The target is an SOS-response transcriptional repressor, possibly a single domain of it.

Target sequence: MPYLNLKGEMAKRNVHIEDISKLLDLHRNSVANKINGKSSFSISEAFKIRNAFFAGEDIEYLFKKE

Starting antibody Fv, numbered sequentially along each chain: VH: EVQLVESGGGLVQPGGSLRLSCAASGFTSKLTEDHWVRQAPGKGLEWVASISTFFDSISYADSVKGRFTISADTSKNTAYLQMNSLRAEDTAVYYCARAIIYGEYGLAMDYWGQGTLVTVSS VL: DIQMTQSPSSLSASVGDRVTITCRASQSISSYLAWYQQKPGKAPKLLIYSASSLQSGVPSRFSGSRSGTDFTLTISSLQPEDFATYYCQQSYSDVWTFGQGTKVEIK

Backbone model:
Amino acid sequence: MPYLNLKGEMAKRNVHIEDISKLLDLHRNSVANKINGKSSFSISEAFKIRNAFFAGEDIEYLFKKE
Amino acid sequence: EVQLVESGGGLVQPGGSLRLSCAASGFTSKLTEDHWVRQAPGKGLEWVASISTFFDSISYADSVKGRFTISADTSKNTAYLQMNSLRAEDTAVYYCARAIIYGEYGLAMDYWGQGTLVTVSS
Amino acid sequence: DIQMTQSPSSLSASVGDRVTITCRASQSISSYLAWYQQKPGKAPKLLIYSASSLQSGVPSRFSGSRSGTDFTLTISSLQPEDFATYYCQQSYSDVWTFGQGTKVEIK
Repeated sequence: MPYLNLKGEMAKRNVHIEDISKLLDLHRNSVANKINGKSSFSISEAFKIRNAFFAGEDIEYLFKKE
Repeated sequence: EVQLVESGGGLVQPGGSLRLSCAASGFTSKLTEDHWVRQAPGKGLEWVASISTFFDSISYADSVKGRFTISADTSKNTAYLQMNSLRAEDTAVYYCARAIIYGEYGLAMDYWGQGTLVTVSS
Repeated sequence: DIQMTQSPSSLSASVGDRVTITCRASQSISSYLAWYQQKPGKAPKLLIYSASSLQSGVPSRFSGSRSGTDFTLTISSLQPEDFATYYCQQSYSDVWTFGQGTKVEIK
């Protein structure tokens, strides 16, 4: 399961796919595909997500696959 | 000692191909991106492409999309730029650079190679 | 693509002068901005990242600041080794872009 840490932190802080969709100006399906490992996050997207919703968390922790 | 060394530049005819290599040594960071940046004679810097093996993501400048392909071989610690359908306007010094995480707002290219010249001319 | 517009394109200054170079983004890029120095025949060198953070080994006379979409590189007291071309670069989008550069010359 890709991005277990990201999904866990989203649940813990009540962050939804819609919140990330609005942040990145992407359709919900595009964000869902990234979170499920069907497509890739860019490094810029990762930093925007961390800075908006997960301040203080390490990028490598949040976006660890497996 | 951290080093980046480009190779593979040279003279090529329009429509031809070249493959550039960027051999890296001494790096230990996991979250890095390999970048290619070019500079035409007497001109400014132009970002060309990037690859992240951490995110499995690739990006290209519009000016090279469909013609250039960036890749990496992690076992050799080497990034590549395959340049096809070359044009006169691709004539430049090509730098490889490596970006590592610095602070809160993304990466910056803190390591650079010496550059390799590509000349596209009849 | 996000365009980065530098001003001025060139400037002449004397050793000891305070030098200010401005870079404007065509849209909001938060603080996803870096500054580079390049001398003729050499690779660029990173000076500032995240708009205002000084890279290791870079003299403290260099500083960066942000006001909205306007970014400023300041050299508080210009030294002989600072005569170079300076570039800003945004990393907010997946496609990175440089400004056109500012050449700092001896007066």

All structures and binding outcomes described here are computational predictions rather than measurements.

## Mutant 1: VH F54Y

VH F54, in CDR-H2, rests against target E60 and F63. With tyrosine in its place, the modelled interface is essentially unchanged. Y54 hydrogen-bonds to the backbone of target F63 and K65, but the salt bridge from VH D56 to K65 and the backbone bond from VH L31 to E60 disappear. Gains and losses may cancel.

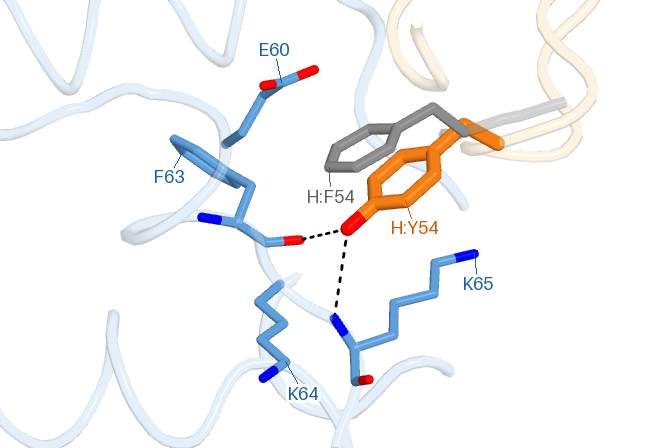
VH F54Y beside target E60, F63 and K65, with the old side chain in gray, the new in orange and target residues in blue. These views use one predicted model apiece and draw its polar contacts as dashes; the discussion ignores those that don't recur across predictions.

## Mutant 2: VL D94L

VL D94, in CDR-L3, hydrogen-bonds to target S42 and lies near the similarly charged E45. On replacement with leucine, the modelled interface deteriorates sharply. L94 touches S42 but cannot bond to its hydroxyl, suggesting that the polar contact matters more than relief from charge repulsion.

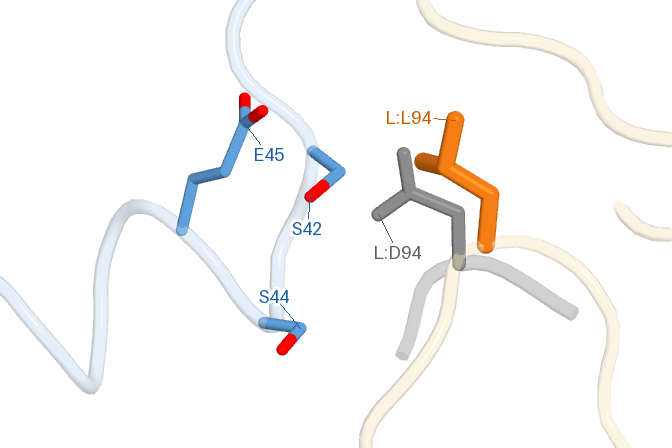
VL D94L with target S42, S44 and E45.

## Mutant 3: VH F54K

Lysine replaces the VH F54 ring that lies against target E60 and F63. The modelled interface holds steady. K54 forms a salt bridge with E60, perhaps offsetting the loss of its F63 contact and of the neighbouring contacts from VH F55 to target F41 and VH D56 to target S40.

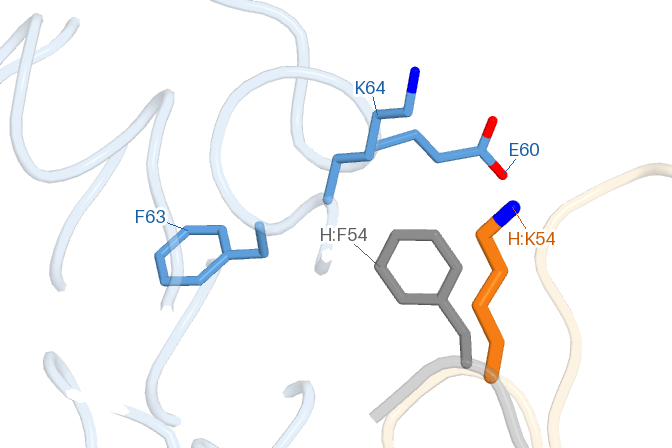
VH F54K with target E60, F63 and K64.

## Mutant 4: VH S57R

VH S57, in CDR-H2, only grazes the target loop at S40, F41 and S42. Arginine here makes the modelled interface deteriorate severely. R57 presses against this loop and bonds to the S40 backbone, but approaches the positive target K34, while VL Y32 loses its bond to target N51. Its bulk probably shifts the antibody, and repulsion may add to the cost.

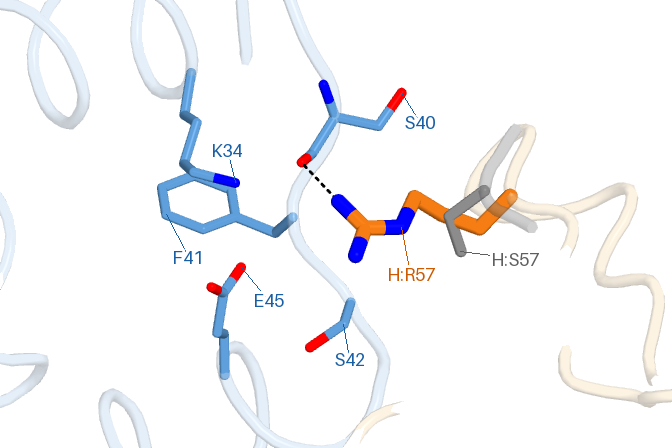
VH S57R with target K34, S40, F41 and S42.

## Mutant 5: VH I101T

VH I101, in CDR-H3, has no persistent contact with the target. When it becomes threonine, the modelled interface improves, making this the best design so far. T101 has no persistent contact either, so the contacts leave the gain unexplained. A smaller, more polar side chain might suit the loop's conformation.

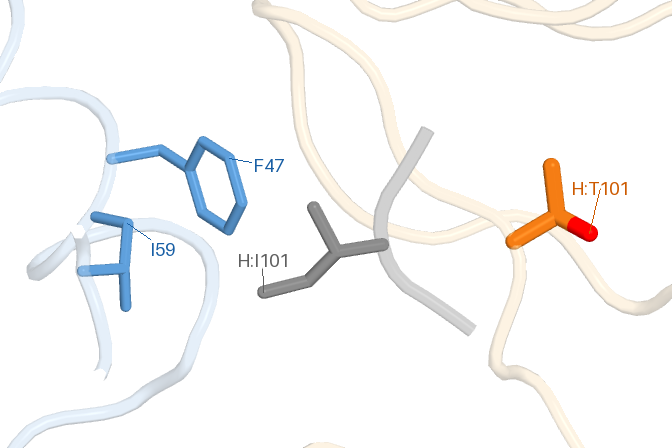
VH I101T with target F47 and I59.

## Mutant 6: VL Y32L

With VH T101 carried forward, leucine replaces VL Y32, a CDR-L1 residue that lies against target F47 and hydrogen-bonds to N51. The modelled interface deteriorates drastically. No reliable binding arrangement is predicted, plausibly because leucine offers neither an aromatic ring for F47 nor a hydroxyl for N51.

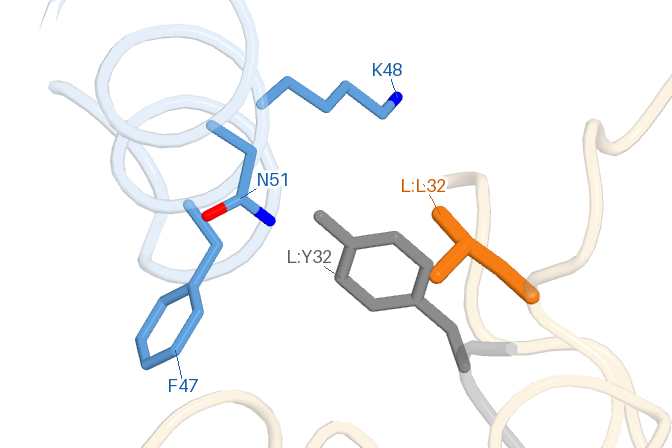
VL Y32L with target F47, K48 and N51.

## Mutant 7: VH G106A

VH G106, in CDR-H3, brushes target F47. Alanine adds just a methyl group, and the modelled interface deteriorates greatly. The antibody's placement becomes too uncertain to assign contacts. There may be no room for a side chain, or the loop may need backbone angles accessible mainly to glycine.

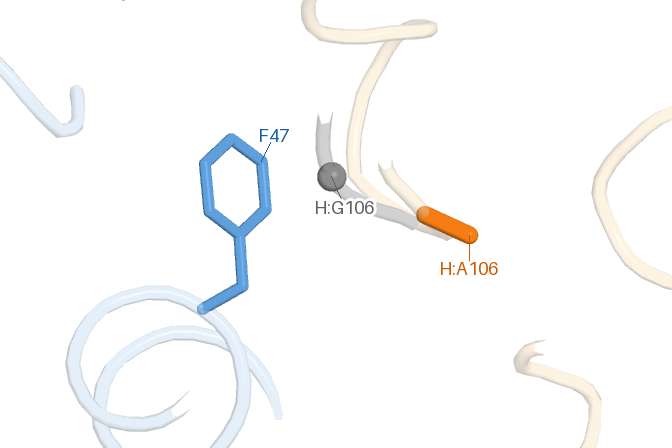
VH G106A with target F47.

## Mutant 8: VH S57V

Valine is substituted for VH S57, which sits lightly against target S40 to S42. A steep deterioration of the modelled interface follows. V57 contacts S42, but VH D56 loses its backbone bond to S40. Since valine is uncharged, size or the missing hydroxyl offers a better common explanation with arginine than charge does.

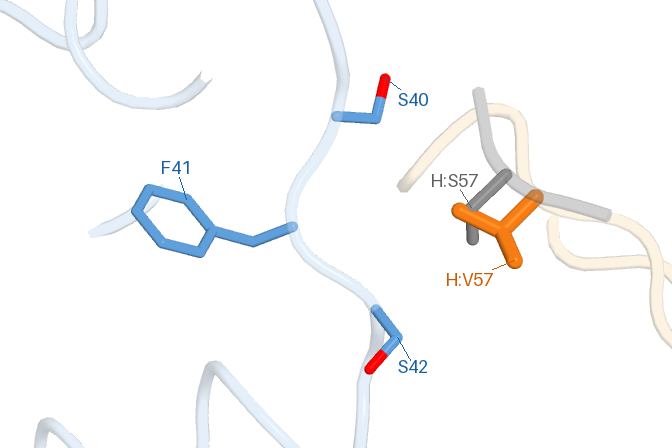
VH S57V with target S40, F41 and S42.

## Mutant 9: VL S93A

VL S93, in CDR-L3, makes marginal contact with target S44. Changing it to alanine leaves the modelled interface much as it was. A93 is equally peripheral, so the hydroxyl appears dispensable.

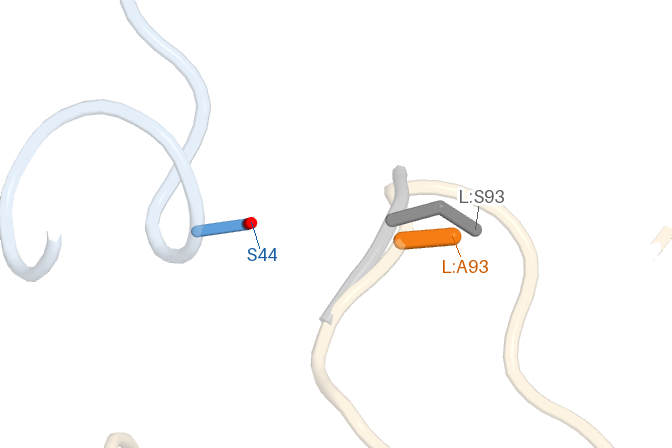
VL S93A with target S44.

## Mutant 10: VH E104D

In the best design so far, VH E104 of CDR-H3 forms a salt bridge with target R50 and a backbone hydrogen bond with N51. Shortening it to aspartate has no appreciable effect on the modelled interface. D104 retains both interactions, presumably because the long arginine can reach either acid.

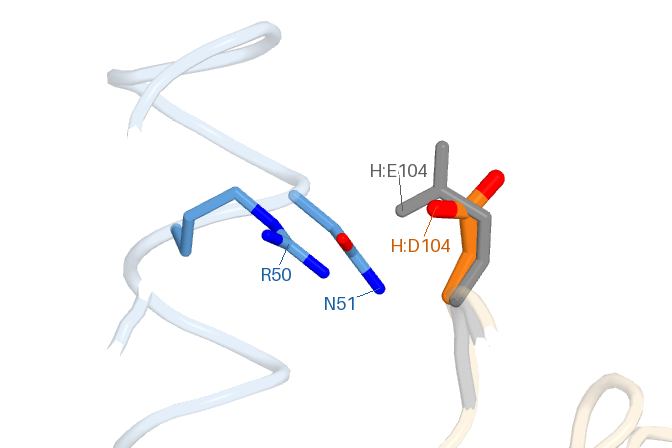
VH E104D with target R50 and N51.

## Mutant 11: VH S57L

Leucine takes the place of VH S57 at the edge of target S40, F41 and S42. The modelled interface deteriorates markedly. L57 meets S42, while the bond between VL Y32 and target N51 breaks. As with arginine and valine, VL D94 also moves away from target E45, suggesting that a larger residue here disturbs the seating of both chains.

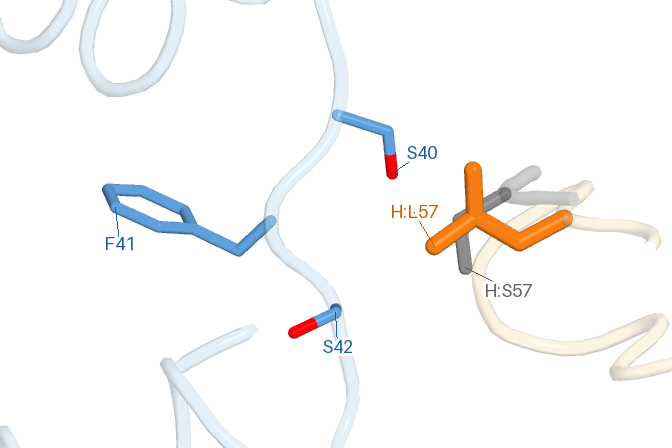
VH S57L with target S40, F41 and S42.

## Mutant 12: VH F54W

Tryptophan enlarges the VH F54 ring adjoining target E60 and F63. The modelled interface neither improves nor deteriorates noticeably. W54 keeps those contacts and adds hydrogen bonds to target F63 and K65. VH Y102 gains contact with target I59 as VH L31 loses it, and VH L107 reaches target F47. Position 54 seems able to accommodate varied chemistry without benefiting from it.

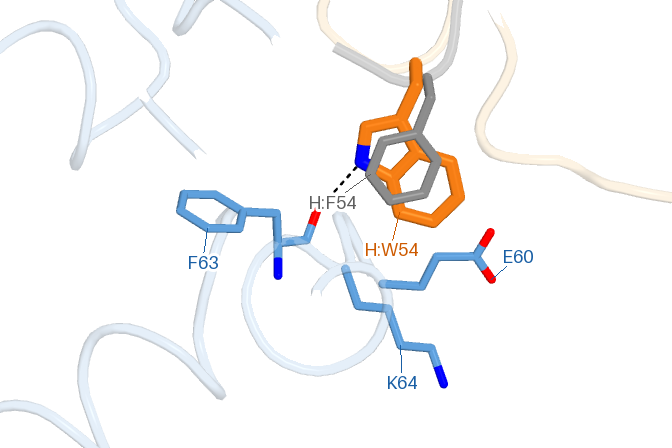
VH F54W with target E60, F63 and K64.

## Mutant 13: VL D94L

Leucine again replaces VL D94, the hydrogen-bond partner of target S42, now with VH T101 present. The modelled interface deteriorates heavily in this background too. L94 makes only nonpolar contact with S42, and a new bond from VL Y32 to the target K48 backbone apparently cannot compensate.

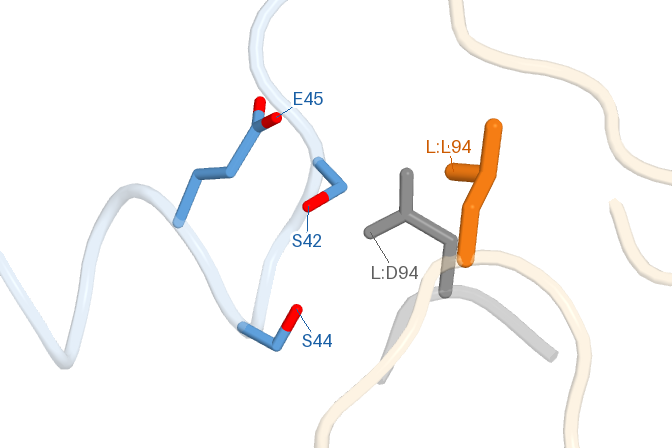
VL D94L with target S42, S44 and E45.

## Mutant 14: VH F55L

VH F55, in CDR-H2, nestles among target F41, I43, A46 and F63, with a backbone bond to S40. With leucine, the modelled interface improves, and this mutant becomes the best design so far. L55 keeps I43 and F63, gives up F41 and A46, touches S42 and bonds through its backbone to K65 instead. The smaller, more flexible side chain may fit this hydrophobic patch more comfortably.

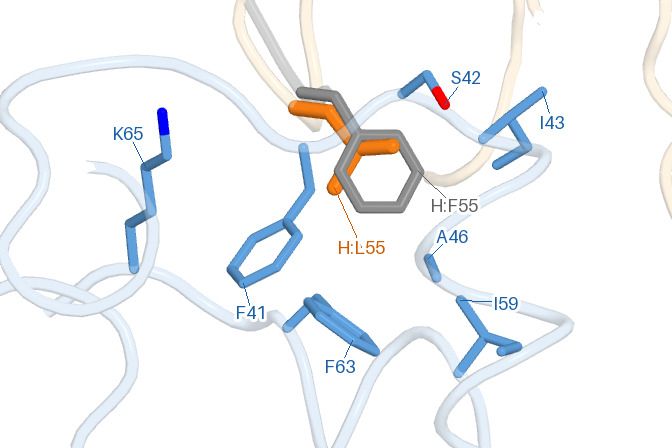
VH F55L with target F41, S42, I43, A46, F63 and K65.

## Mutant 15: VH G106D

In the design carrying VH T101 and L55, aspartate replaces VH G106, which just reaches target F47. The modelled interface deteriorates substantially. D106 itself scarcely engages F47, while VH Y102 and VL Y32 both lose hold of that ring. New contacts, including VH T101 with F47, seem insufficient. As with alanine, adding a side chain probably distorts the loop or crowds its neighbours.

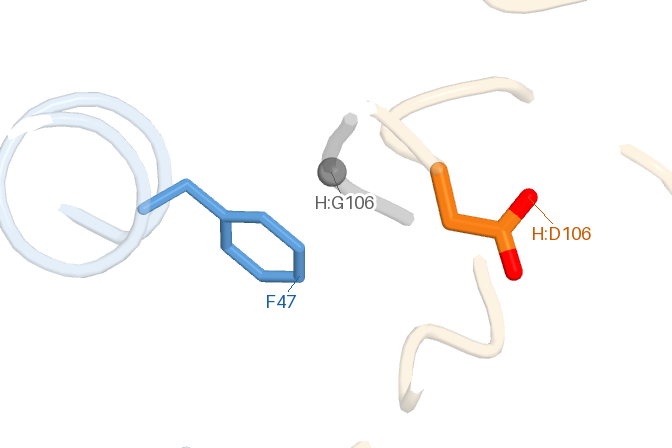
VH G106D with target F47.

## What the target asks of a binder

The best design overall carries VH I101T and F55L, and its confidently modelled interface improves on that of the starting antibody.

Final sequence: VH: EVQLVESGGGLVQPGGSLRLSCAASGFTSKLTEDHWVRQAPGKGLEWVASISTFLDSISYADSVKGRFTISADTSKNTAYLQMNSLRAEDTAVYYCARAITYGEYGLAMDYWGQGTLVTVSS VL: DIQMTQSPSSLSASVGDRVTITCRASQSISSYLAWYQQKPGKAPKLLIYSASSLQSGVPSRFSGSRSGTDFTLTISSLQPEDFATYYCQQSYSDVWTFGQGTKVEIK

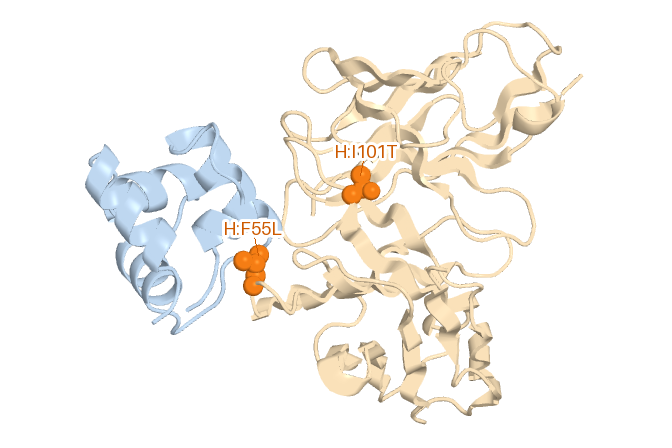
The final complex, with the target in pale blue, the antibody in pale orange and side chains that differ from the start as orange spheres.

The predictions favor hydrophobic cover for target I43, I59 and F63, supplied by VH L31, F54, L55 and L107, with leucine preferred to phenylalanine at 55. Target F47 is met by the aromatic rings of VH Y102 and VL Y32, the latter also bonding to N51. Polar contacts complete the site: VL D94 with target S42, VH D56 with target S40 and K65, and the backbones of VH E104 with target R50 and N51 and of VL Y92 with target S44 and K48.

They also favor glycine at VH 106, threonine over isoleucine at VH 101, and serine at VH 57, where it bonds to the target F41 backbone in the final model. VH 54, VH 104 and VL 93 tolerate the replacements tried. The changes to avoid are larger residues at VH 57 or 106, and leucine in place of VL Y32 or D94.